A histidine in the middle of a strand's H-V-H-V-H run marks this site on the target, the asymmetrical bis(5'-nucleosyl)-tetraphosphatase of Conexivisphaera calida. The binder is a nanobody.

Target sequence: MYRDQLVMAFLDAYPLAEGHTLVVPRRHVQRFEDLTEEEACALSRALLKVSKAISKAFGVDALTIGVNDGPDAGQVVPHVHVHVIPRRQGDGAGNLHAIFRNARRISSVDMDDVARRISSNIEP

Starting nanobody: QVQLVESGGGSVQAGGSLRLSCAASGYTYSIFAIAWFRQAPGKGDERVAVITILGGNTNYADSVKGRFTISQDNAKNTVYLQMNSLKPEDTALYYCASLGFSDGGLAYDNWGQGTQVTVSS

Predicted structure:
Amino acid sequence: MYRDQLVMAFLDAYPLAEGHTLVVPRRHVQRFEDLTEEEACALSRALLKVSKAISKAFGVDALTIGVNDGPDAGQVVPHVHVHVIPRRQGDGAGNLHAIFRNARRISSVDMDDVARRISSNIEP
Amino acid sequence: QVQLVESGGGSVQAGGSLRLSCAASGYTYSIFAIAWFRQAPGKGDERVAVITILGGNTNYADSVKGRFTISQDNAKNTVYLQMNSLKPEDTALYYCASLGFSDGGLAYDNWGQGTQVTVSS
Repeated sequence: MYRDQLVMAFLDAYPLAEGHTLVVPRRHVQRFEDLTEEEACALSRALLKVSKAISKAFGVDALTIGVNDGPDAGQVVPHVHVHVIPRRQGDGAGNLHAIFRNARRISSVDMDDVARRISSNIEP
Repeated sequence: QVQLVESGGGSVQAGGSLRLSCAASGYTYSIFAIAWFRQAPGKGDERVAVITILGGNTNYADSVKGRFTISQDNAKNTVYLQMNSLKPEDTALYYCASLGFSDGGLAYDNWGQGTQVTVSS
């Protein structure tokens, strides 16, 4: 349905909704953080085009867009793929907070400390 | 849907070679991997080789490593199994199966009918 030199898009083999699409790098790479910057940019541009096309083709105003990055997050296929899933009112699915049904709210954490820990590990 | 059709089976003397083909049709873009399996009489299924369609990564069973080569021609939507130095123990029904690109916790879900390989001594 879509391809360029760095990325391609195609339907999920077992779609969660009509038009459930995967956007993937053409190079075999398992983890999102192992993409090159050029690949990440190409992926984002393709996502924008594919998302607009899906919304128009199926007449939907909402999409769930996400990545299961790593086996612990439920990645089954060891190749980066971004899901684009059409959403409709009453489709019975939740948002990202809903997939963590039993998650505890972290109440004893200093959020400024957490943010600094992340910032200190961002490389230029 | 995806359909798979095998060809290239037949009879060959020990030490000979055969090349099997697995032609895919339908919506083939959603295929993550194609594998060759074999079933010898009275035995269970053995996965002998697998190739990922993007990236071309391959894996082989120890019993065929060094003798069999899996490859693909994406322009023809076809995966090949080159079988060299064949032994009578390689006699089996050979069939291909595909694994779909999804996080739905999938096993191989599209299977071909198979092609018979017979290796005589």

Every structure and outcome here is a computed prediction, not a measurement. Numbering runs sequentially along each chain, with no antibody scheme. Each step mutates the template, meaning the best design so far, and is ranked against it. Mutations fall in the binding loops, CDR1 to CDR3, and residues belong to the binder unless marked as the target's.

Problem: How does the design fare with G to R at position 104 and L to F at position 106, both in CDR3?

Solution: It ranks far worse, and the template stays. Neither original residue touches the target steadily, and the variant cannot be placed reliably, so contacts offer no explanation. The loop may need glycine's small size or flexibility.

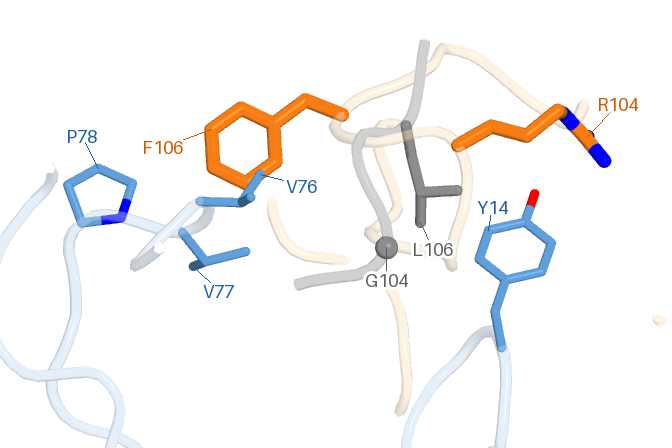
G to R at position 104 and L to F at position 106, laid onto the template's pose near target Y14, V76, V77 and P78, with old side chains gray, new ones orange and target residues blue. These views use one predicted model apiece and draw its polar contacts as dashes; a bond that most other predictions lack is treated as absent in the text.

Problem: What follows from T to I at position 28 in CDR1 and L to K at position 99 in CDR3?

Solution: The pair ranks better and enters the template. Neither position holds a steady target contact before or after, so any benefit is presumably indirect, perhaps through loop shape.

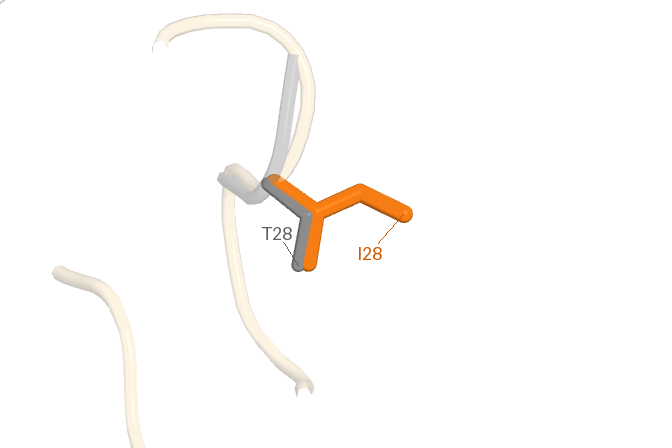
T to I at position 28, with no target residue close enough to draw.

Problem: What about F to H at position 32 in CDR1 with F to L at position 101 in CDR3?

Solution: This ranks far worse and is dropped. In the template, F32 rests against target V77 and P78, while F101 nestles among target F10, L22, V77, H79 and H81 and makes a backbone hydrogen bond with target A13. The variant has no dependable pose. A polar histidine and a smaller leucine probably fit these largely nonpolar surfaces less well.

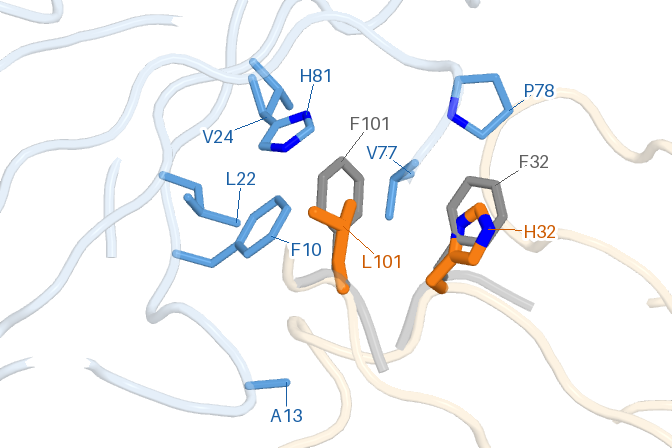
F to H at position 32 and F to L at position 101, with target F10, L22, V77, P78 and H81.

Problem: Where do F to Y at position 32 and D to N at position 109, in CDR3, leave the design?

Solution: It ranks about the same, so the template is unchanged. Y32 covers target V77 and P78 as phenylalanine does, and N109 keeps aspartate's hydrogen bond and packing with target Y14. Both mutations seem to preserve the chemistry that these contacts use.

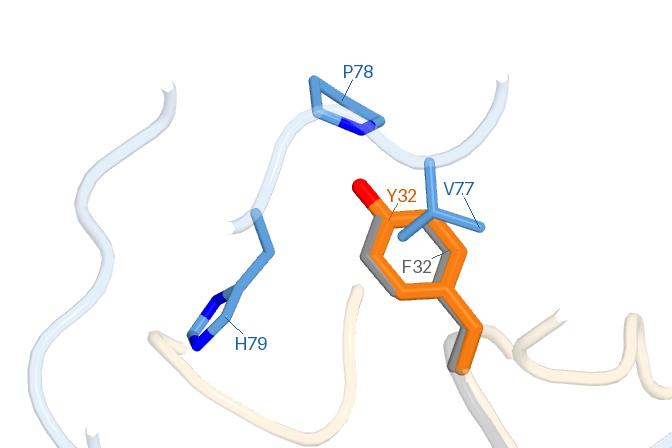
F to Y at position 32, beside target V77, P78 and H79.

Problem: How do N to Q at position 57 in CDR2 and L to F at position 106 compare with the template?

Solution: They rank better, and both carry forward. The longer Q57 keeps the hydrogen bond to target H28 and adds packing against it. L106 touches only target V76 in this template, whereas F106 spans target V76, V77 and P78, although D103 stops packing against target H83. Either added contact could explain the gain. Since F106 is tolerated here, R104 becomes the likelier culprit in the first step.

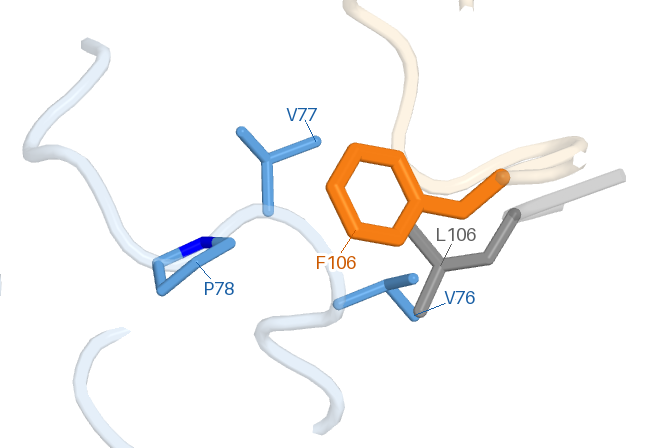
L to F at position 106, beside target V76, V77 and P78.

Problem: What happens in CDR3 with F to W at position 101 and S to M at position 102?

Solution: The ranking is far worse, and neither is kept. W101 retains phenylalanine's contacts and also reaches target V24. M102 still touches target Y14 but gives up serine's hydrogen bond to target D12 and its contact with target A13. Nearby, D103 loses its bond to target H83, and F106 leaves target V76 and V77. The added bulk may displace the loop.

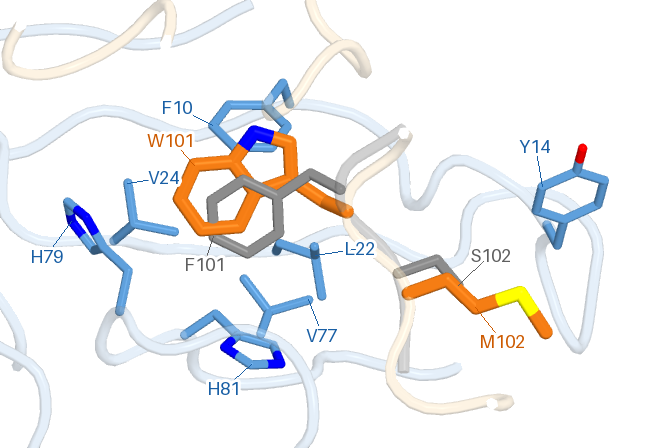
F to W at position 101 and S to M at position 102, among target F10, Y14, L22, V24 and H81.

Problem: Suppose CDR1 takes Y to N at position 29 and S to R at position 30. What then?

Solution: The variant ranks far worse and is set aside. N29 packs against target F10, which tyrosine only grazes. R30 stays against target A13 but lacks serine's hydrogen bond to the backbone of target L11. That loss may outweigh the new packing, including F101 against target V24 and D103 against target H83.

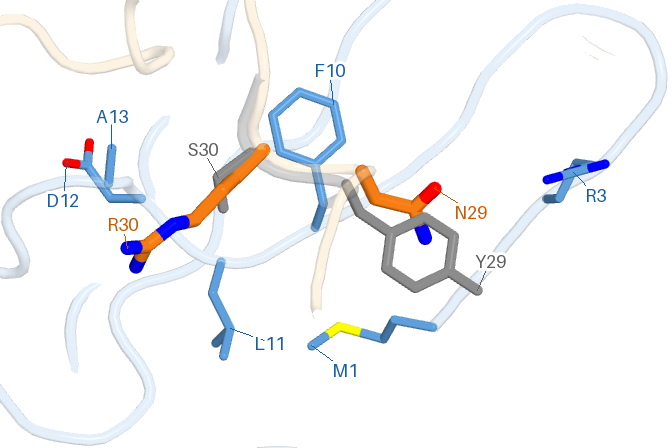
Y to N at position 29 and S to R at position 30, near target F10, L11, D12 and A13.

Problem: What does F to Y at position 32 do alongside G to R at position 105 in CDR3?

Solution: This combination ranks better and becomes the template. Y32 again keeps the contacts with target V77 and P78, while R105 lies against target Y14, which glycine scarcely reaches. L54 loses contact with target M8, and D103 its bond to target N68. Arginine's long side chain suits an aromatic neighbor and plausibly supplies the gain, though no step tests it alone.

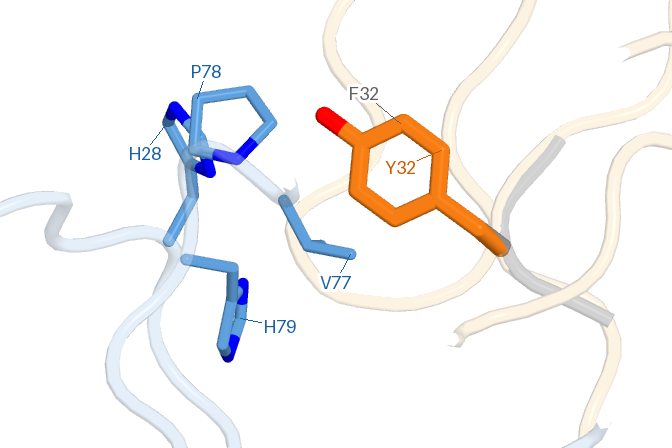
F to Y at position 32, with target H28, V77, P78 and H79.

Problem: How do two acidic mutations fare, Y to E at position 32 and G to D at position 55 in CDR2?

Solution: They rank far worse, leaving the template as it is. D55 bonds to and packs against target H28, which glycine only brushes. However, E32 keeps target V77 while losing target P78, and F106 loses both. Despite some gains elsewhere, a charged side chain seems a poor substitute for a ring on this nonpolar patch.

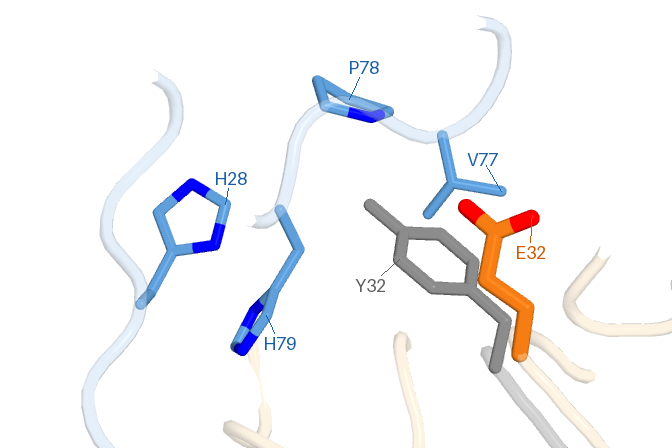
Y to E at position 32, near target H28, V77, P78 and H79.

Problem: What comes of Y to F at position 32 with D to L at position 103 in CDR3?

Solution: A far worse ranking results, and both are discarded. D103 hydrogen-bonds to target H81 and H83 and to the backbone of target V76 and V77. Leucine's side chain cannot do this and merely touches target L16 and H83. S30, F101 and S102 also lose their hydrogen bonds. F32 keeps tyrosine's contacts, adds target H28 and H79, and serves in earlier templates, so the missing carboxylate is the likely cause.

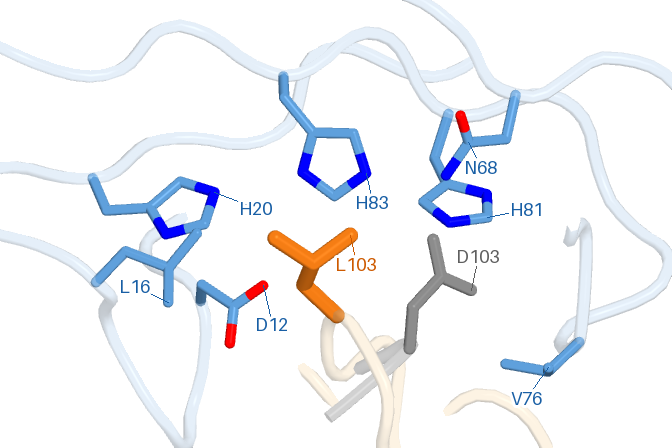
D to L at position 103, among target L16, N68, V76, H81 and H83.

Problem: And D to I at position 103 with F to Y at position 106?

Solution: This too ranks far worse, and the template holds. Isoleucine trades aspartate's hydrogen bonds for packing against target L16 and H83, while Y106 keeps target V76 and P78 but loses target V77. Y32 gains a bond to target H28, yet S30 and S102 lose theirs. The resemblance to leucine suggests that position 103 needs hydrogen bond acceptors.

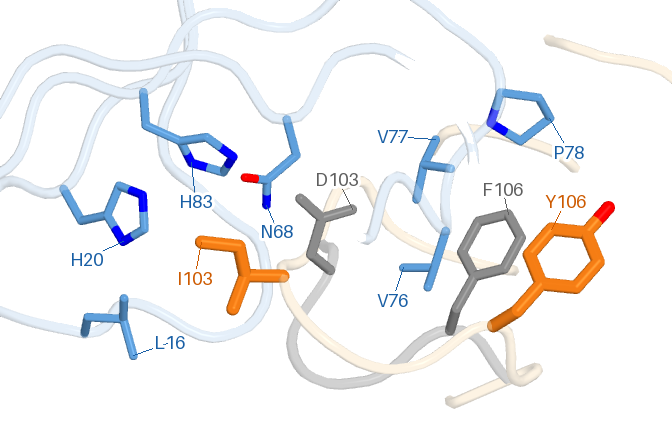
D to I at position 103 and F to Y at position 106, with target L16, V76, V77, P78 and H83.

Problem: What is the effect of Y to R at position 27 in CDR1 and S to F at position 102?

Solution: The design ranks far worse and goes no further. Y27 packs against target L11 and bonds to its backbone, whereas arginine only skims that stretch. F102 keeps target Y14 but loses target D12 and A13. The hydrogen bonds from S30 and F101 vanish too, suggesting that the contacts along target L11 to A13 depend on one another.

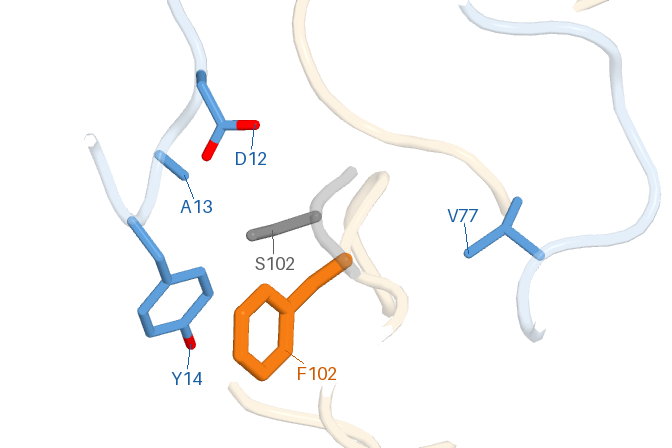
S to F at position 102, near target D12, A13, Y14 and V77.

Problem: How does the template respond to S to E at position 30 and F to W at position 106?

Solution: The result ranks far worse and is not adopted. With no trustworthy pose, the fate of S30's bond to target L11 and F106's packing across target V76 to P78 is unknown. Either larger side chain might crowd its site.

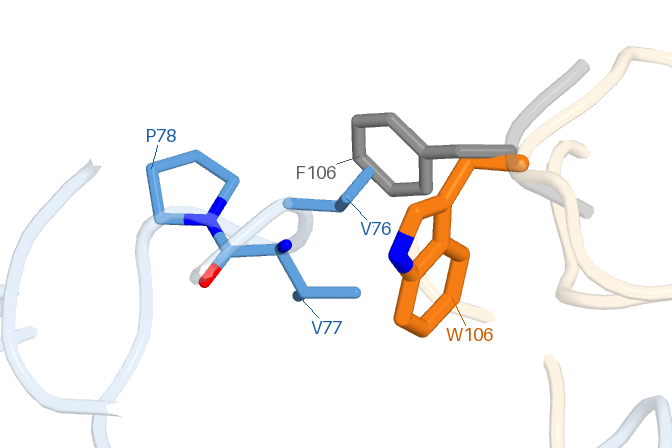
F to W at position 106, laid onto the template's pose beside target V76, V77 and P78.

Problem: What about S to A at position 30 together with F to K at position 101?

Solution: Together they rank far worse, so neither stays, and the pose is again uncertain. Alanine lacks the hydroxyl that bonds to target L11, and lysine would bring a charge into the pocket lined by target F10, L22 and V24. Both could contribute.

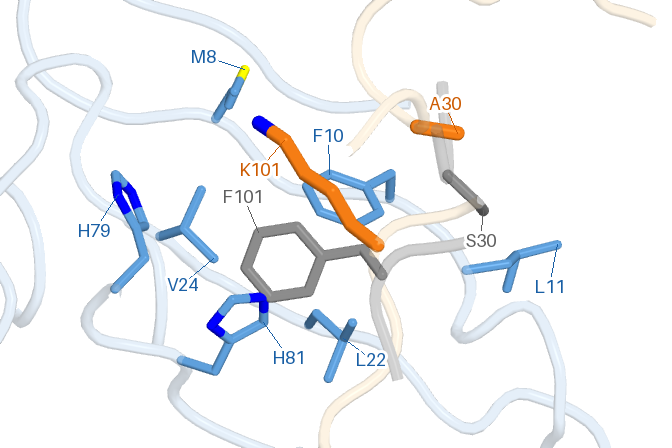
S to A at position 30 and F to K at position 101, with target F10, L11, L22, V24 and H81.

Problem: Where do Y to F at position 29 and Y to N at position 32 place the design?

Solution: It ranks worse, and the template stands. Either ring at position 29 only grazes target F10. N32 hardly reaches target V77 and loses target P78, as does F106. Asparagine is probably too small and polar to replace the ring's packing.

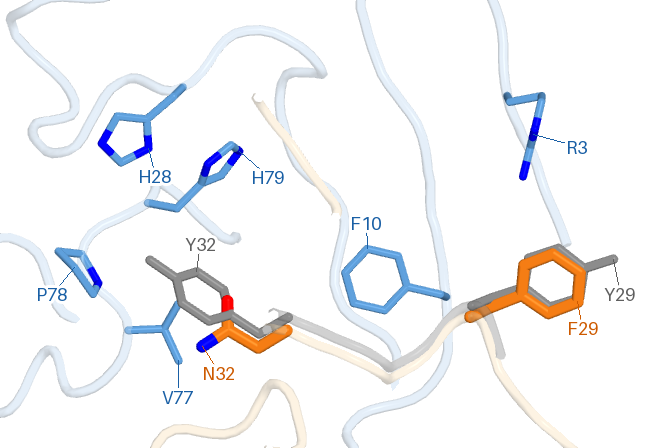
Y to F at position 29 and Y to N at position 32, near target R3, F10, V77 and P78.

The best design is the template from the eighth step, carrying I28, Y32, Q57, K99, R105 and F106. It ranks far better than the start, and its interface is predicted with confidence.

Final nanobody: QVQLVESGGGSVQAGGSLRLSCAASGYIYSIYAIAWFRQAPGKGDERVAVITILGGQTNYADSVKGRFTISQDNAKNTVYLQMNSLKPEDTALYYCASKGFSDGRFAYDNWGQGTQVTVSS

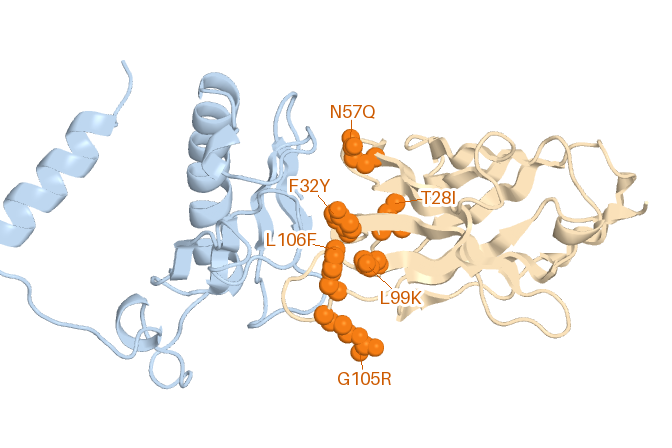
The whole final complex, with the target pale blue, the binder pale orange and side chains that differ from the start as orange spheres.

The predictions favor a CDR3 that combines fitted packing with specific hydrogen bonds. Phenylalanine at position 101 fills the pocket around target F10, L22 and V24, serine at 102 bonds to target D12, and aspartate at 103 engages target H81, H83 and the backbone of target V76 and V77. In CDR1, they favor keeping Y27 and the small hydroxyl-bearing S30, both bonded to the backbone of target L11.

Around this core, they favor phenylalanine or tyrosine at 32 and phenylalanine at 106 over the target's V76 to P78 loop, with Q57 against target H28 and R105 against target Y14. These mutations are tested in pairs, as are the noncontacting I28 and K99, so individual credit remains uncertain. For predicted binding, avoid nonpolar replacements at 103, bulk at 30, 102 and probably 104, a resized or charged side chain at 101, and loss of the rings at 27 and 32.